# Side-chain substitutions in a minibinder against a Strongyloidea transthyretin-like protein

The target was a transthyretin-like family protein from Strongyloidea, or possibly one domain of it.

Target sequence: MQAFIFLLFASSCHCVMNFGRLQSAGVKGLVYCKGKPAKGVSVKLYEKEVMFDRLMDKGKTDKYGAFKLWGRAREWSDIEPVLYIYNKCGRRFARKVTIDIPSTYITHFGQKVKFYDVRKVELSKS

Starting binder sequence: QEEEEVSEEDLAFMERLDELTERRRRRRRELGLPVYPPGPEPPSPEEAEAYIAKYGPEKLALYMAQLAIAMAEAAQ

In silico complex, binder last:
Amino acid sequence: MQAFIFLLFASSCHCVMNFGRLQSAGVKGLVYCKGKPAKGVSVKLYEKEVMFDRLMDKGKTDKYGAFKLWGRAREWSDIEPVLYIYNKCGRRFARKVTIDIPSTYITHFGQKVKFYDVRKVELSKS
Amino acid sequence: QEEEEVSEEDLAFMERLDELTERRRRRRRELGLPVYPPGPEPPSPEEAEAYIAKYGPEKLALYMAQLAIAMAEAAQ
């Protein structure tokens, strides 16, 4: 009786938990412009979707050019996280640098968030 | 790693979509609803309006059809 009841509750819990999986991704790095740390640069972490990307986290670089972002999204399949860096770095018009985050840095419920380190991103090298 | 030029119009469009996403999540949190609902989400009326203004109604219709297929597959 009790074991059968526990099996029913366990099965019900698994069915409810199949409404897509909550996933996380993290990214960090340093942004430079013309060899100097770039403060105040807009950085955004997105999950890619068919027609437009969905925001996971955003921020601006500090006085050392540093940033660290992480966010969540819930999808049936693995998310496709991407980092966008928006900057002018002395140019007339803004540019968007796109960095895909490897799927090995996607973490699921109960896992510690991993931060993909993009290291130093120099905006004047394009 | 890729790099491309971004117009002021494109930046404003992306920031508007970001604001709408954050507003939706904040509202859901205030109401005690799941902040991250399961499966693909249809665009809100405000997101659809912004998309039509930038890309036209035909592109939104194509997106909605693709979304409907994805939602049907997720329900199986």

All structures were computed, and the effects on binding are estimates from those models that have not been tested experimentally.

## 1. Positions 30, 35 and 71

The first mutant combined E to A at position 30, V to D at position 35 and M to A at position 71. Our calculations indicated that it disfavored complex formation relative to the starting design, which remained the running best. None of the original residues had a persistent target contact, and afterwards only A71, in helix 3, grazed target W76. Binder R25 and Y36 even gained interactions, so the contacts did not explain the decline.

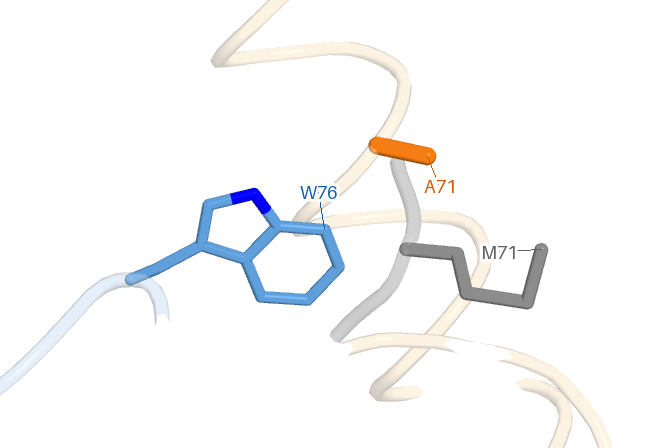
M to A at position 71 beside target W76, with the old side chain gray, the new one orange and target residues blue. Only one of the repeated predictions is pictured each time, with dashes for its possible hydrogen bonds; the discussion ignores those that don't recur across predictions.

## 2. Position 66

Substituting Q to L at position 66, in helix 3, was predicted to be affinity-neutral, and it was not carried forward. Both side chains only brushed target V50. Leucine probably buried too little surface there for its hydrophobicity to matter.

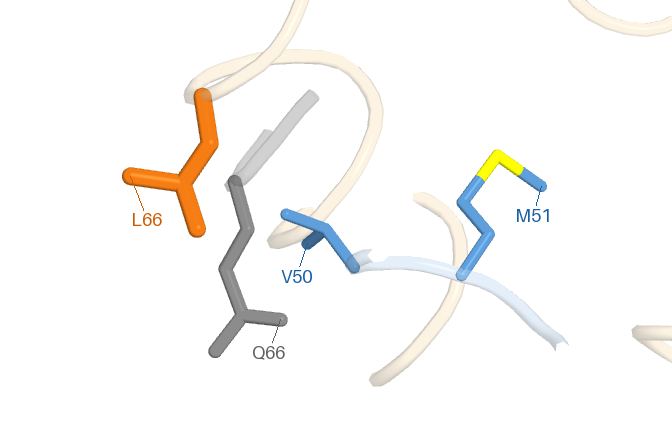
Q to L at position 66, with target V50 and M51.

## 3. Positions 22, 25 and 63

E to H at position 22, R to F at position 25 and Y to M at position 63 left the modeled hold on the target looser than that of the running best. In helix 1, H22 gave up the salt bridge to target K58 but hydrogen-bonded to the backbone of target L55. F25, whose side chain cannot donate such a bond, lost its own link to that backbone and lay against target R54. M63 still touched target M51, although binder Y51 no longer did. The lost polar interactions may have contributed, but the substitutions could not be separated.

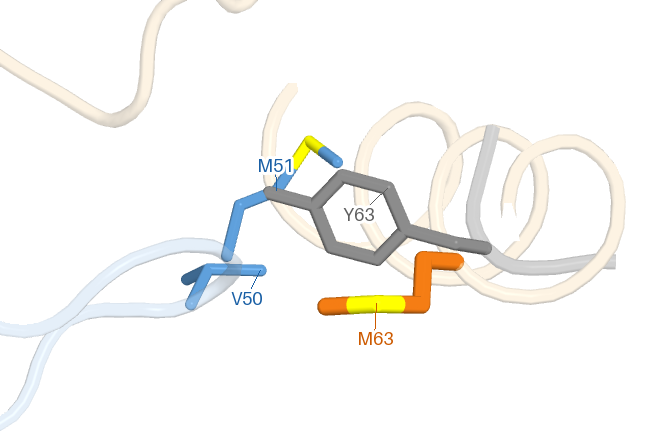
Y to M at position 63 near target V50 and M51, with the old binder laid onto the new pose.

## 4. Positions 4, 5 and 38

After E to V at position 4, E to L at position 5 and P to G at position 38, the computed interface was plausibly less stable, and the mutant was set aside. In the binder's N-terminal strand, V4 kept the backbone hydrogen bond to target K96 but lost the salt bridge and side-chain contact. L5 exchanged target F93 for R95, while loop residue G38 left target F19 and only grazed R74. The binder shifted, and helix 1 lost contacts with target Y46 and F52, suggesting that the disturbance spread beyond the substituted sites.

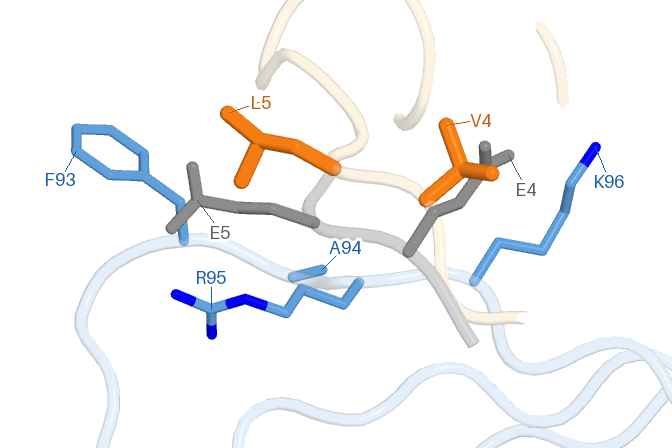
E to V at position 4 and E to L at position 5, with target F93, A94, R95 and K96.

## 5. Positions 38, 60 and 66

Our calculations indicated that P to D at position 38, L to F at position 60 and Q to D at position 66 together disfavored complex formation. D38 traded proline's contact with target F19 for a salt bridge to R74. Position 60 stayed clear of the target, and position 66 still only skimmed target V50. The binder moved, and its Y36 came away from target L22 and R72. The new charge pair apparently did not repay the lost nonpolar contacts.

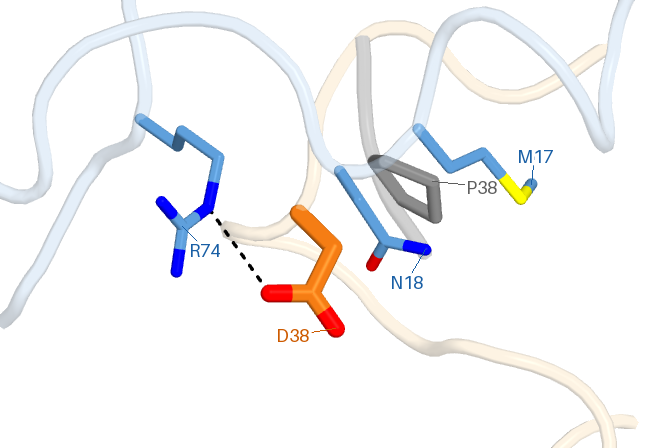
P to D at position 38 near target M17, N18 and R74, with the old binder laid onto the new pose.

## 6. Positions 2, 4 and 14

The mutant with E to Q at position 2, E to P at position 4 and M to S at position 14 was predicted to be strongly affinity-reducing. It yielded no reliable bound arrangement. Previously, E2 and E4 had paired through their backbones with target T98 and K96, and M14 had rested on target Y46. Proline lacks the amide hydrogen used in strand pairing, and serine offers little surface to an aromatic ring, so either could have been responsible.

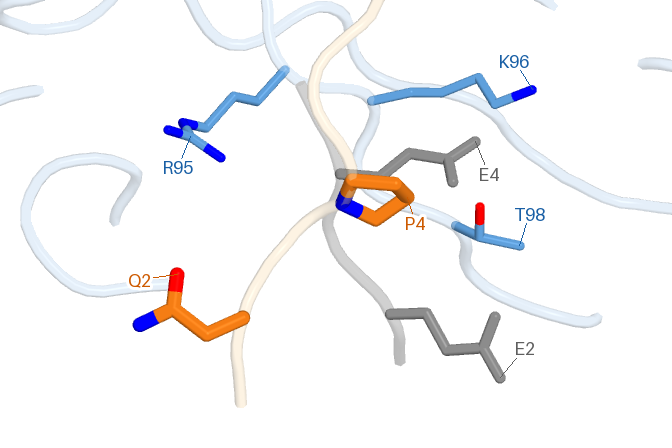
E to P at position 4 and E to Q at position 2, with target R95, K96 and T98.

## 7. Position 5

E to K at position 5 left the predicted hold on the target about as it was, and the running best was retained. Lysine lay against target F93 as glutamate had. Tolerance of a charge reversal suggested that this contact relied on the aliphatic stem that both side chains share.

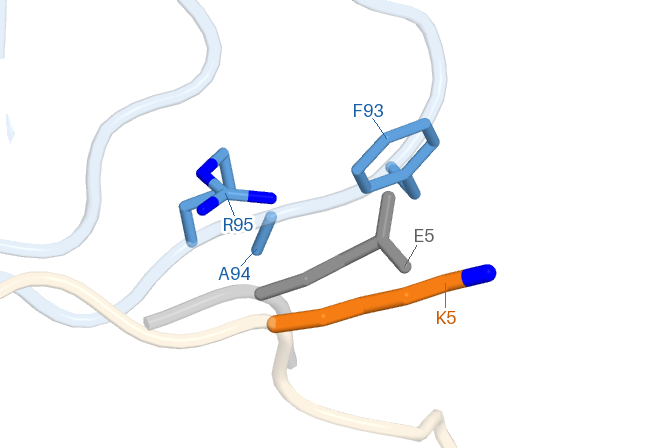
E to K at position 5, with target F93, A94 and R95.

## 8. Position 3, lysine

With E to K at position 3, the modeled interface was plausibly far less stable. Glutamate had lain against target R95 and V97 and formed a salt bridge with R95, whereas the mutant could not be placed with confidence. Unlike position 5, this site had a basic partner, which probably repelled the lysine.

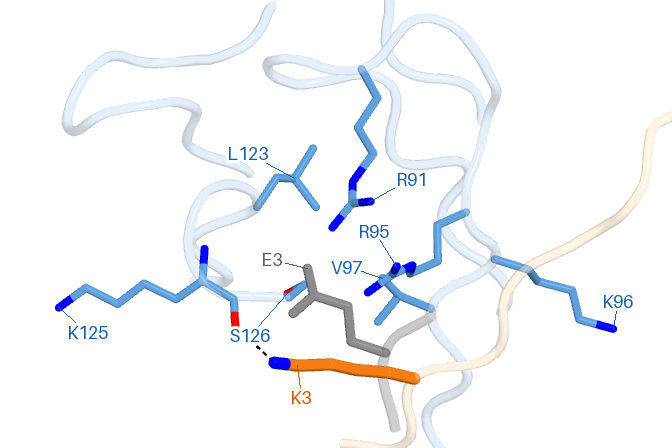
E to K at position 3, with target residues including R91, R95, V97 and K125.

## 9. Position 3, arginine

Our calculations indicated that E to R at position 3 strongly disfavored complex formation. Again, no dependable complex emerged once the partner of target R95 was made basic. Arginine and lysine differ in shape and hydrogen bonding, so their shared positive charge was the likely cause.

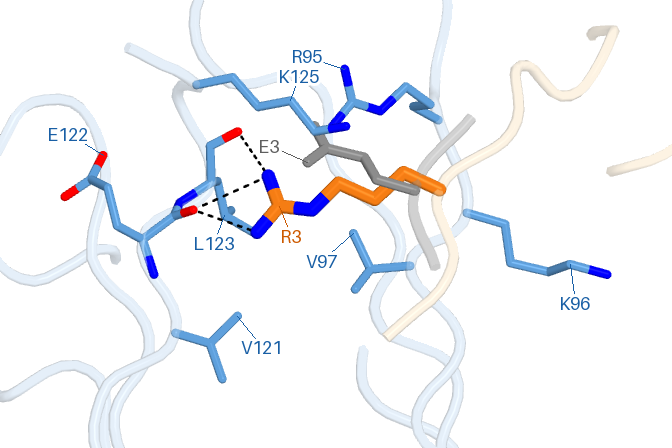
E to R at position 3, with target residues including R95, V97 and K125.

## 10. Positions 4, 25 and 59

Combining E to L at position 4, R to Q at position 25 and K to I at position 59 was predicted to reduce affinity greatly. The binding mode became uncertain. Leucine could not replace the salt bridge from E4 to target K96, and glutamine may have been too short to reach the backbone of target L55 as R25 had. K59 had scarcely met target M51. Every mutant lacking E4 had fared poorly, although none isolated that substitution.

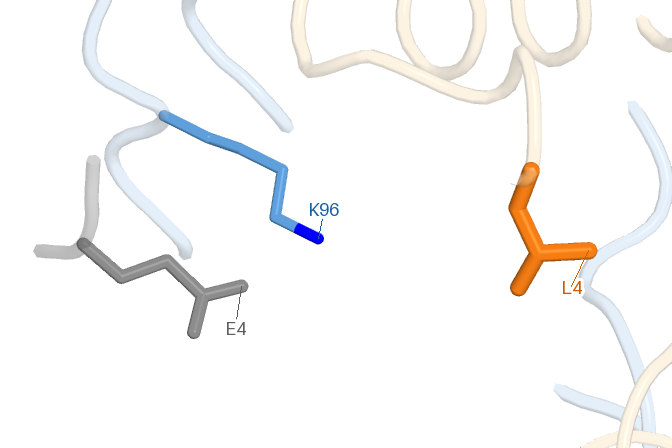
E to L at position 4 beside target K96, with the mutant laid onto the earlier design's pose.

## 11. Positions 15, 60 and 63

E to D at position 15, L to F at position 60 and Y to A at position 63 left the predicted hold on the target tighter, and this mutant became the running best. In helix 1, D15 formed a salt bridge with target K44, which glutamate had only grazed. In helix 3, F60 reached target M51, A63 kept its contact with that residue, and M64 joined them. Binder E47 also gained contact with target F52.

Phenylalanine at position 60 had not reached the target in mutant 5, which retained Y63. Removing the bulky tyrosine may therefore have let helix 3 settle around the methionine, though no single substitution could be credited.

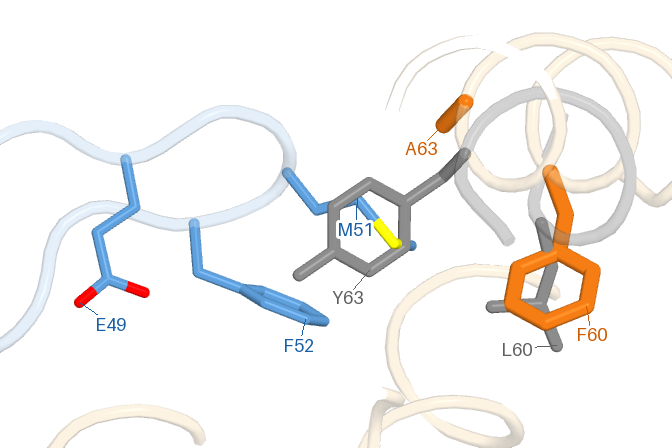
Y to A at position 63 and L to F at position 60, with target E49, M51 and F52.

## 12. Position 3, glutamine

After E to Q at position 3, the computed interface was plausibly as stable as before, and glutamate was retained. In the running best, E3 formed salt bridges with target R91 and R95. Glutamine lost these but stayed against target V97 and hydrogen-bonded to the backbone of L123 and K125. Together with the lysine and arginine mutants, this suggested that avoiding positive charge mattered more here than supplying negative charge.

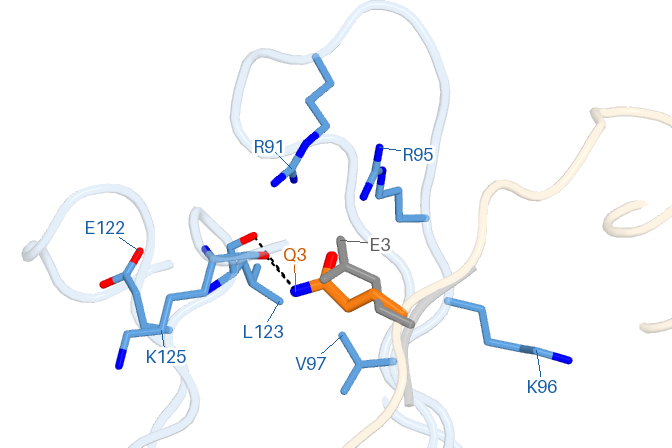
E to Q at position 3, with target residues including R91, R95, V97, L123 and K125.

## 13. Positions 25, 38 and 51

Our calculations indicated that R to E at position 25, P to S at position 38 and Y to M at position 51 strongly disfavored complex formation. E25 lost the hydrogen bond to the backbone of target L55, and the new methionine in helix 2 lost tyrosine's contacts with target M51 and F52. The binder repositioned, carrying residue 38 from near target F19 to R54 and L55. Hydrogen bonds from binder T21 to target R54 and from binder Y36 to target R74 also disappeared. New contacts elsewhere apparently did not compensate.

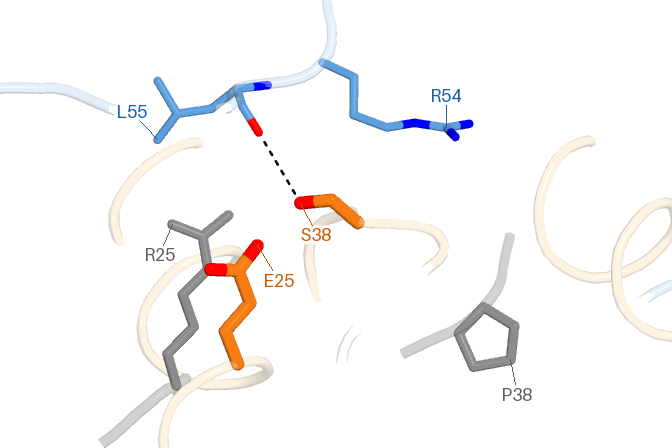
P to S at position 38 and R to E at position 25 near target R54 and L55, with the old binder laid onto the new pose.

## 14. Position 37

The substitution P to G at position 37 was predicted to be affinity-enhancing, and it was carried into the running best. Proline had grazed target R74, and glycine only brushed R74 and F19, so direct contacts did not account for the gain. A more flexible backbone may have helped the neighboring binder residues Y36 and P38 to seat themselves.

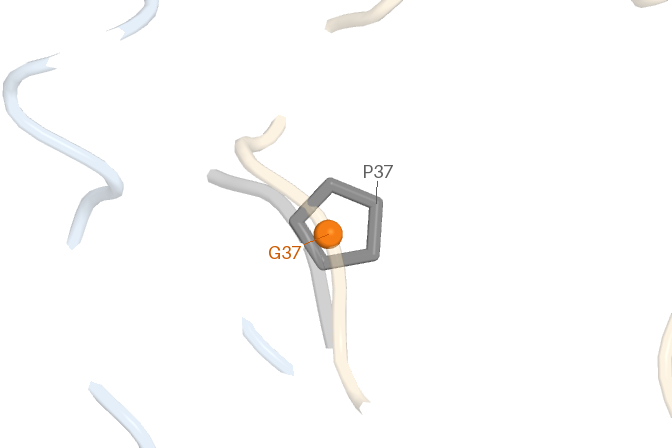
P to G at position 37, with no target residue close enough to be drawn.

## 15. Position 38

P to E at position 38 left the modeled hold on the target looser than that of the running best. Glutamate still touched target F19, and binder P40 reached target W76. However, the Y36 backbone lost its hydrogen bond to target R74, and binder E22 parted from target L55. This single substitution suggested that proline helped to shape the loop, consistent with the decline of every earlier mutant that replaced it.

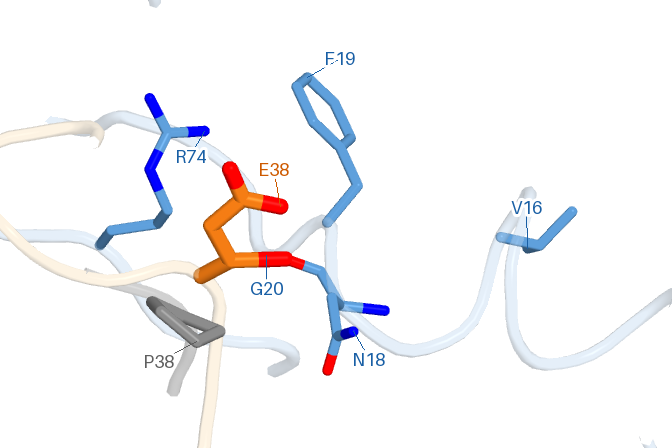
P to E at position 38, with target V16, N18, F19, G20 and R74.

## 16. Positions 37, 38 and 51

Following G to W at position 37, P to F at position 38 and Y to F at position 51, the predicted interface was plausibly much less stable. No trustworthy bound model was obtained. Large aromatic groups may have crowded a loop that had sat near target F19 and R74 with glycine and proline. Position 51 kept a ring suited to target M51 and F52, but the cost of losing its hydroxyl could not be judged.

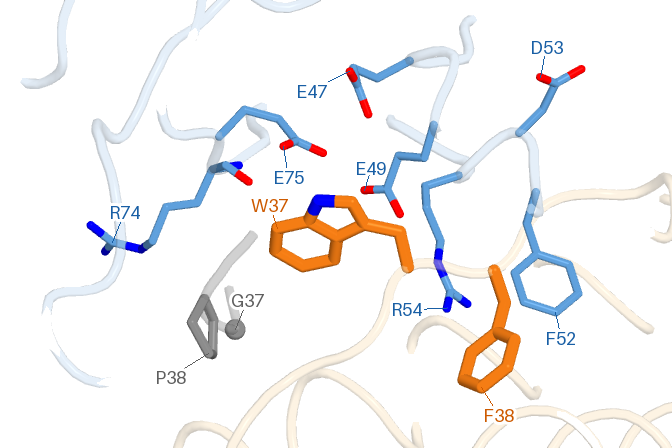
G to W at position 37 and P to F at position 38, with target residues including F52, R54 and R74 and the mutant laid onto the earlier design's pose.

## 17. Positions 22, 47 and 74

Our calculations indicated that E to I at position 22, E to D at position 47 and A to W at position 74 strongly disfavored complex formation. The new residues still touched target L55, F52 and W76, respectively, but the shorter D47 lost the salt bridge to target R54. Farther away, binder E3 lost its salt bridge to target R91, and binder V6 left A94 and R95. The bulky W74 may have displaced the binder, although its effect was not isolated.

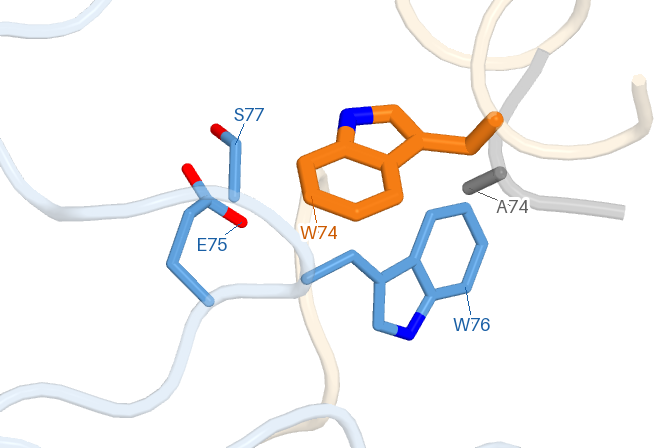
A to W at position 74, with target E75, W76 and S77.

## 18. Positions 5, 21 and 47

The mutant with E to I at position 5, T to N at position 21 and E to A at position 47 was predicted to be strongly affinity-reducing. I5 leaned on target R95, which glutamate had only skimmed in the running best. N21 lost threonine's hydrogen bond to target R54, and A47 lost the salt bridge to the same arginine while still touching F52. Binder E22 and Y36 also lost interactions with target L55 and R74. As in mutant 17, disengagement from R54 was a plausible contributor.

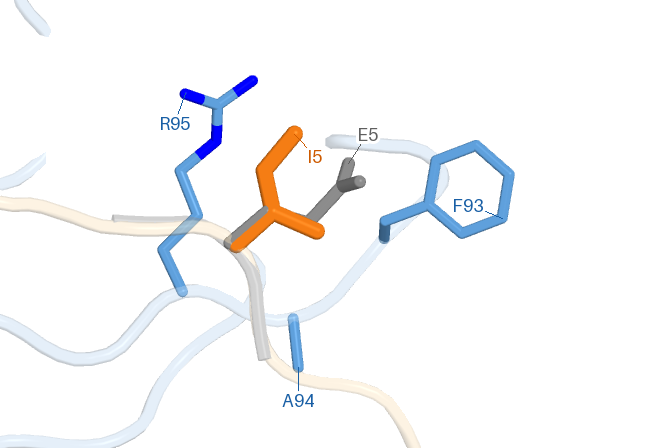
E to I at position 5, with target F93, A94 and R95.

## The best design and the preferences of the target

The best design overall was mutant 14, which carried E to D at position 15, P to G at position 37, L to F at position 60 and Y to A at position 63. It was predicted to bind far better than the starting design, with a confidently modeled interface.

Final binder sequence: QEEEEVSEEDLAFMDRLDELTERRRRRRRELGLPVYGPGPEPPSPEEAEAYIAKYGPEKFALAMAQLAIAMAEAAQ

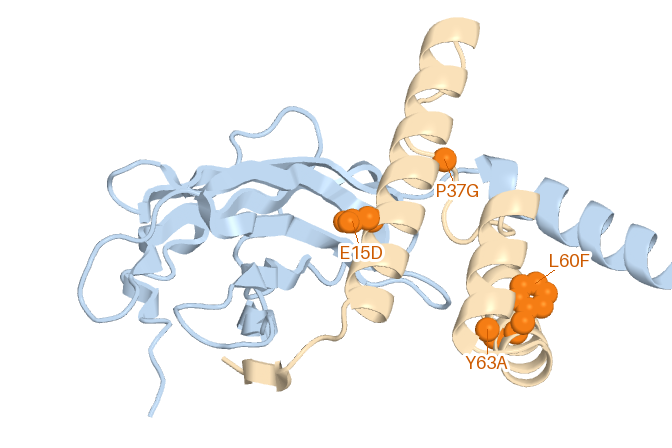
The final complex, with the target pale blue, the binder pale orange and side chains that differ from the start shown as orange spheres.

The predictions favored an N-terminal strand whose backbone, at binder positions 2, 4 and 6, paired with target T98, K96 and A94. Position 3 suited glutamate or glutamine, and position 4 did best as glutamate opposite target K96, whereas position 5 tolerated either charge.

Along the helices, the favored design set acidic D15 and D18 against target K44, with nonpolar L11, M14 and L17 on target Y86, Y46 and F52. Binder T21 and the long acidic E47 held target R54, and R25 donated a hydrogen bond to the backbone of target L55. The hydrophobic target pair M51 and F52 was covered by binder Y51, with F60, a small A63 and M64 gathered around the methionine. In the loop, the models preferred a flexible G37 between Y36, which met target L22, R72 and R74, and P38, which met target F19.

The clearest things to avoid, according to the predictions, were positive charge at position 3 and replacement of P38. Removing E4, R25, E47 or Y51, or placing tryptophan at position 37 or 74, also accompanied weaker predicted binding, though only in combination with other substitutions.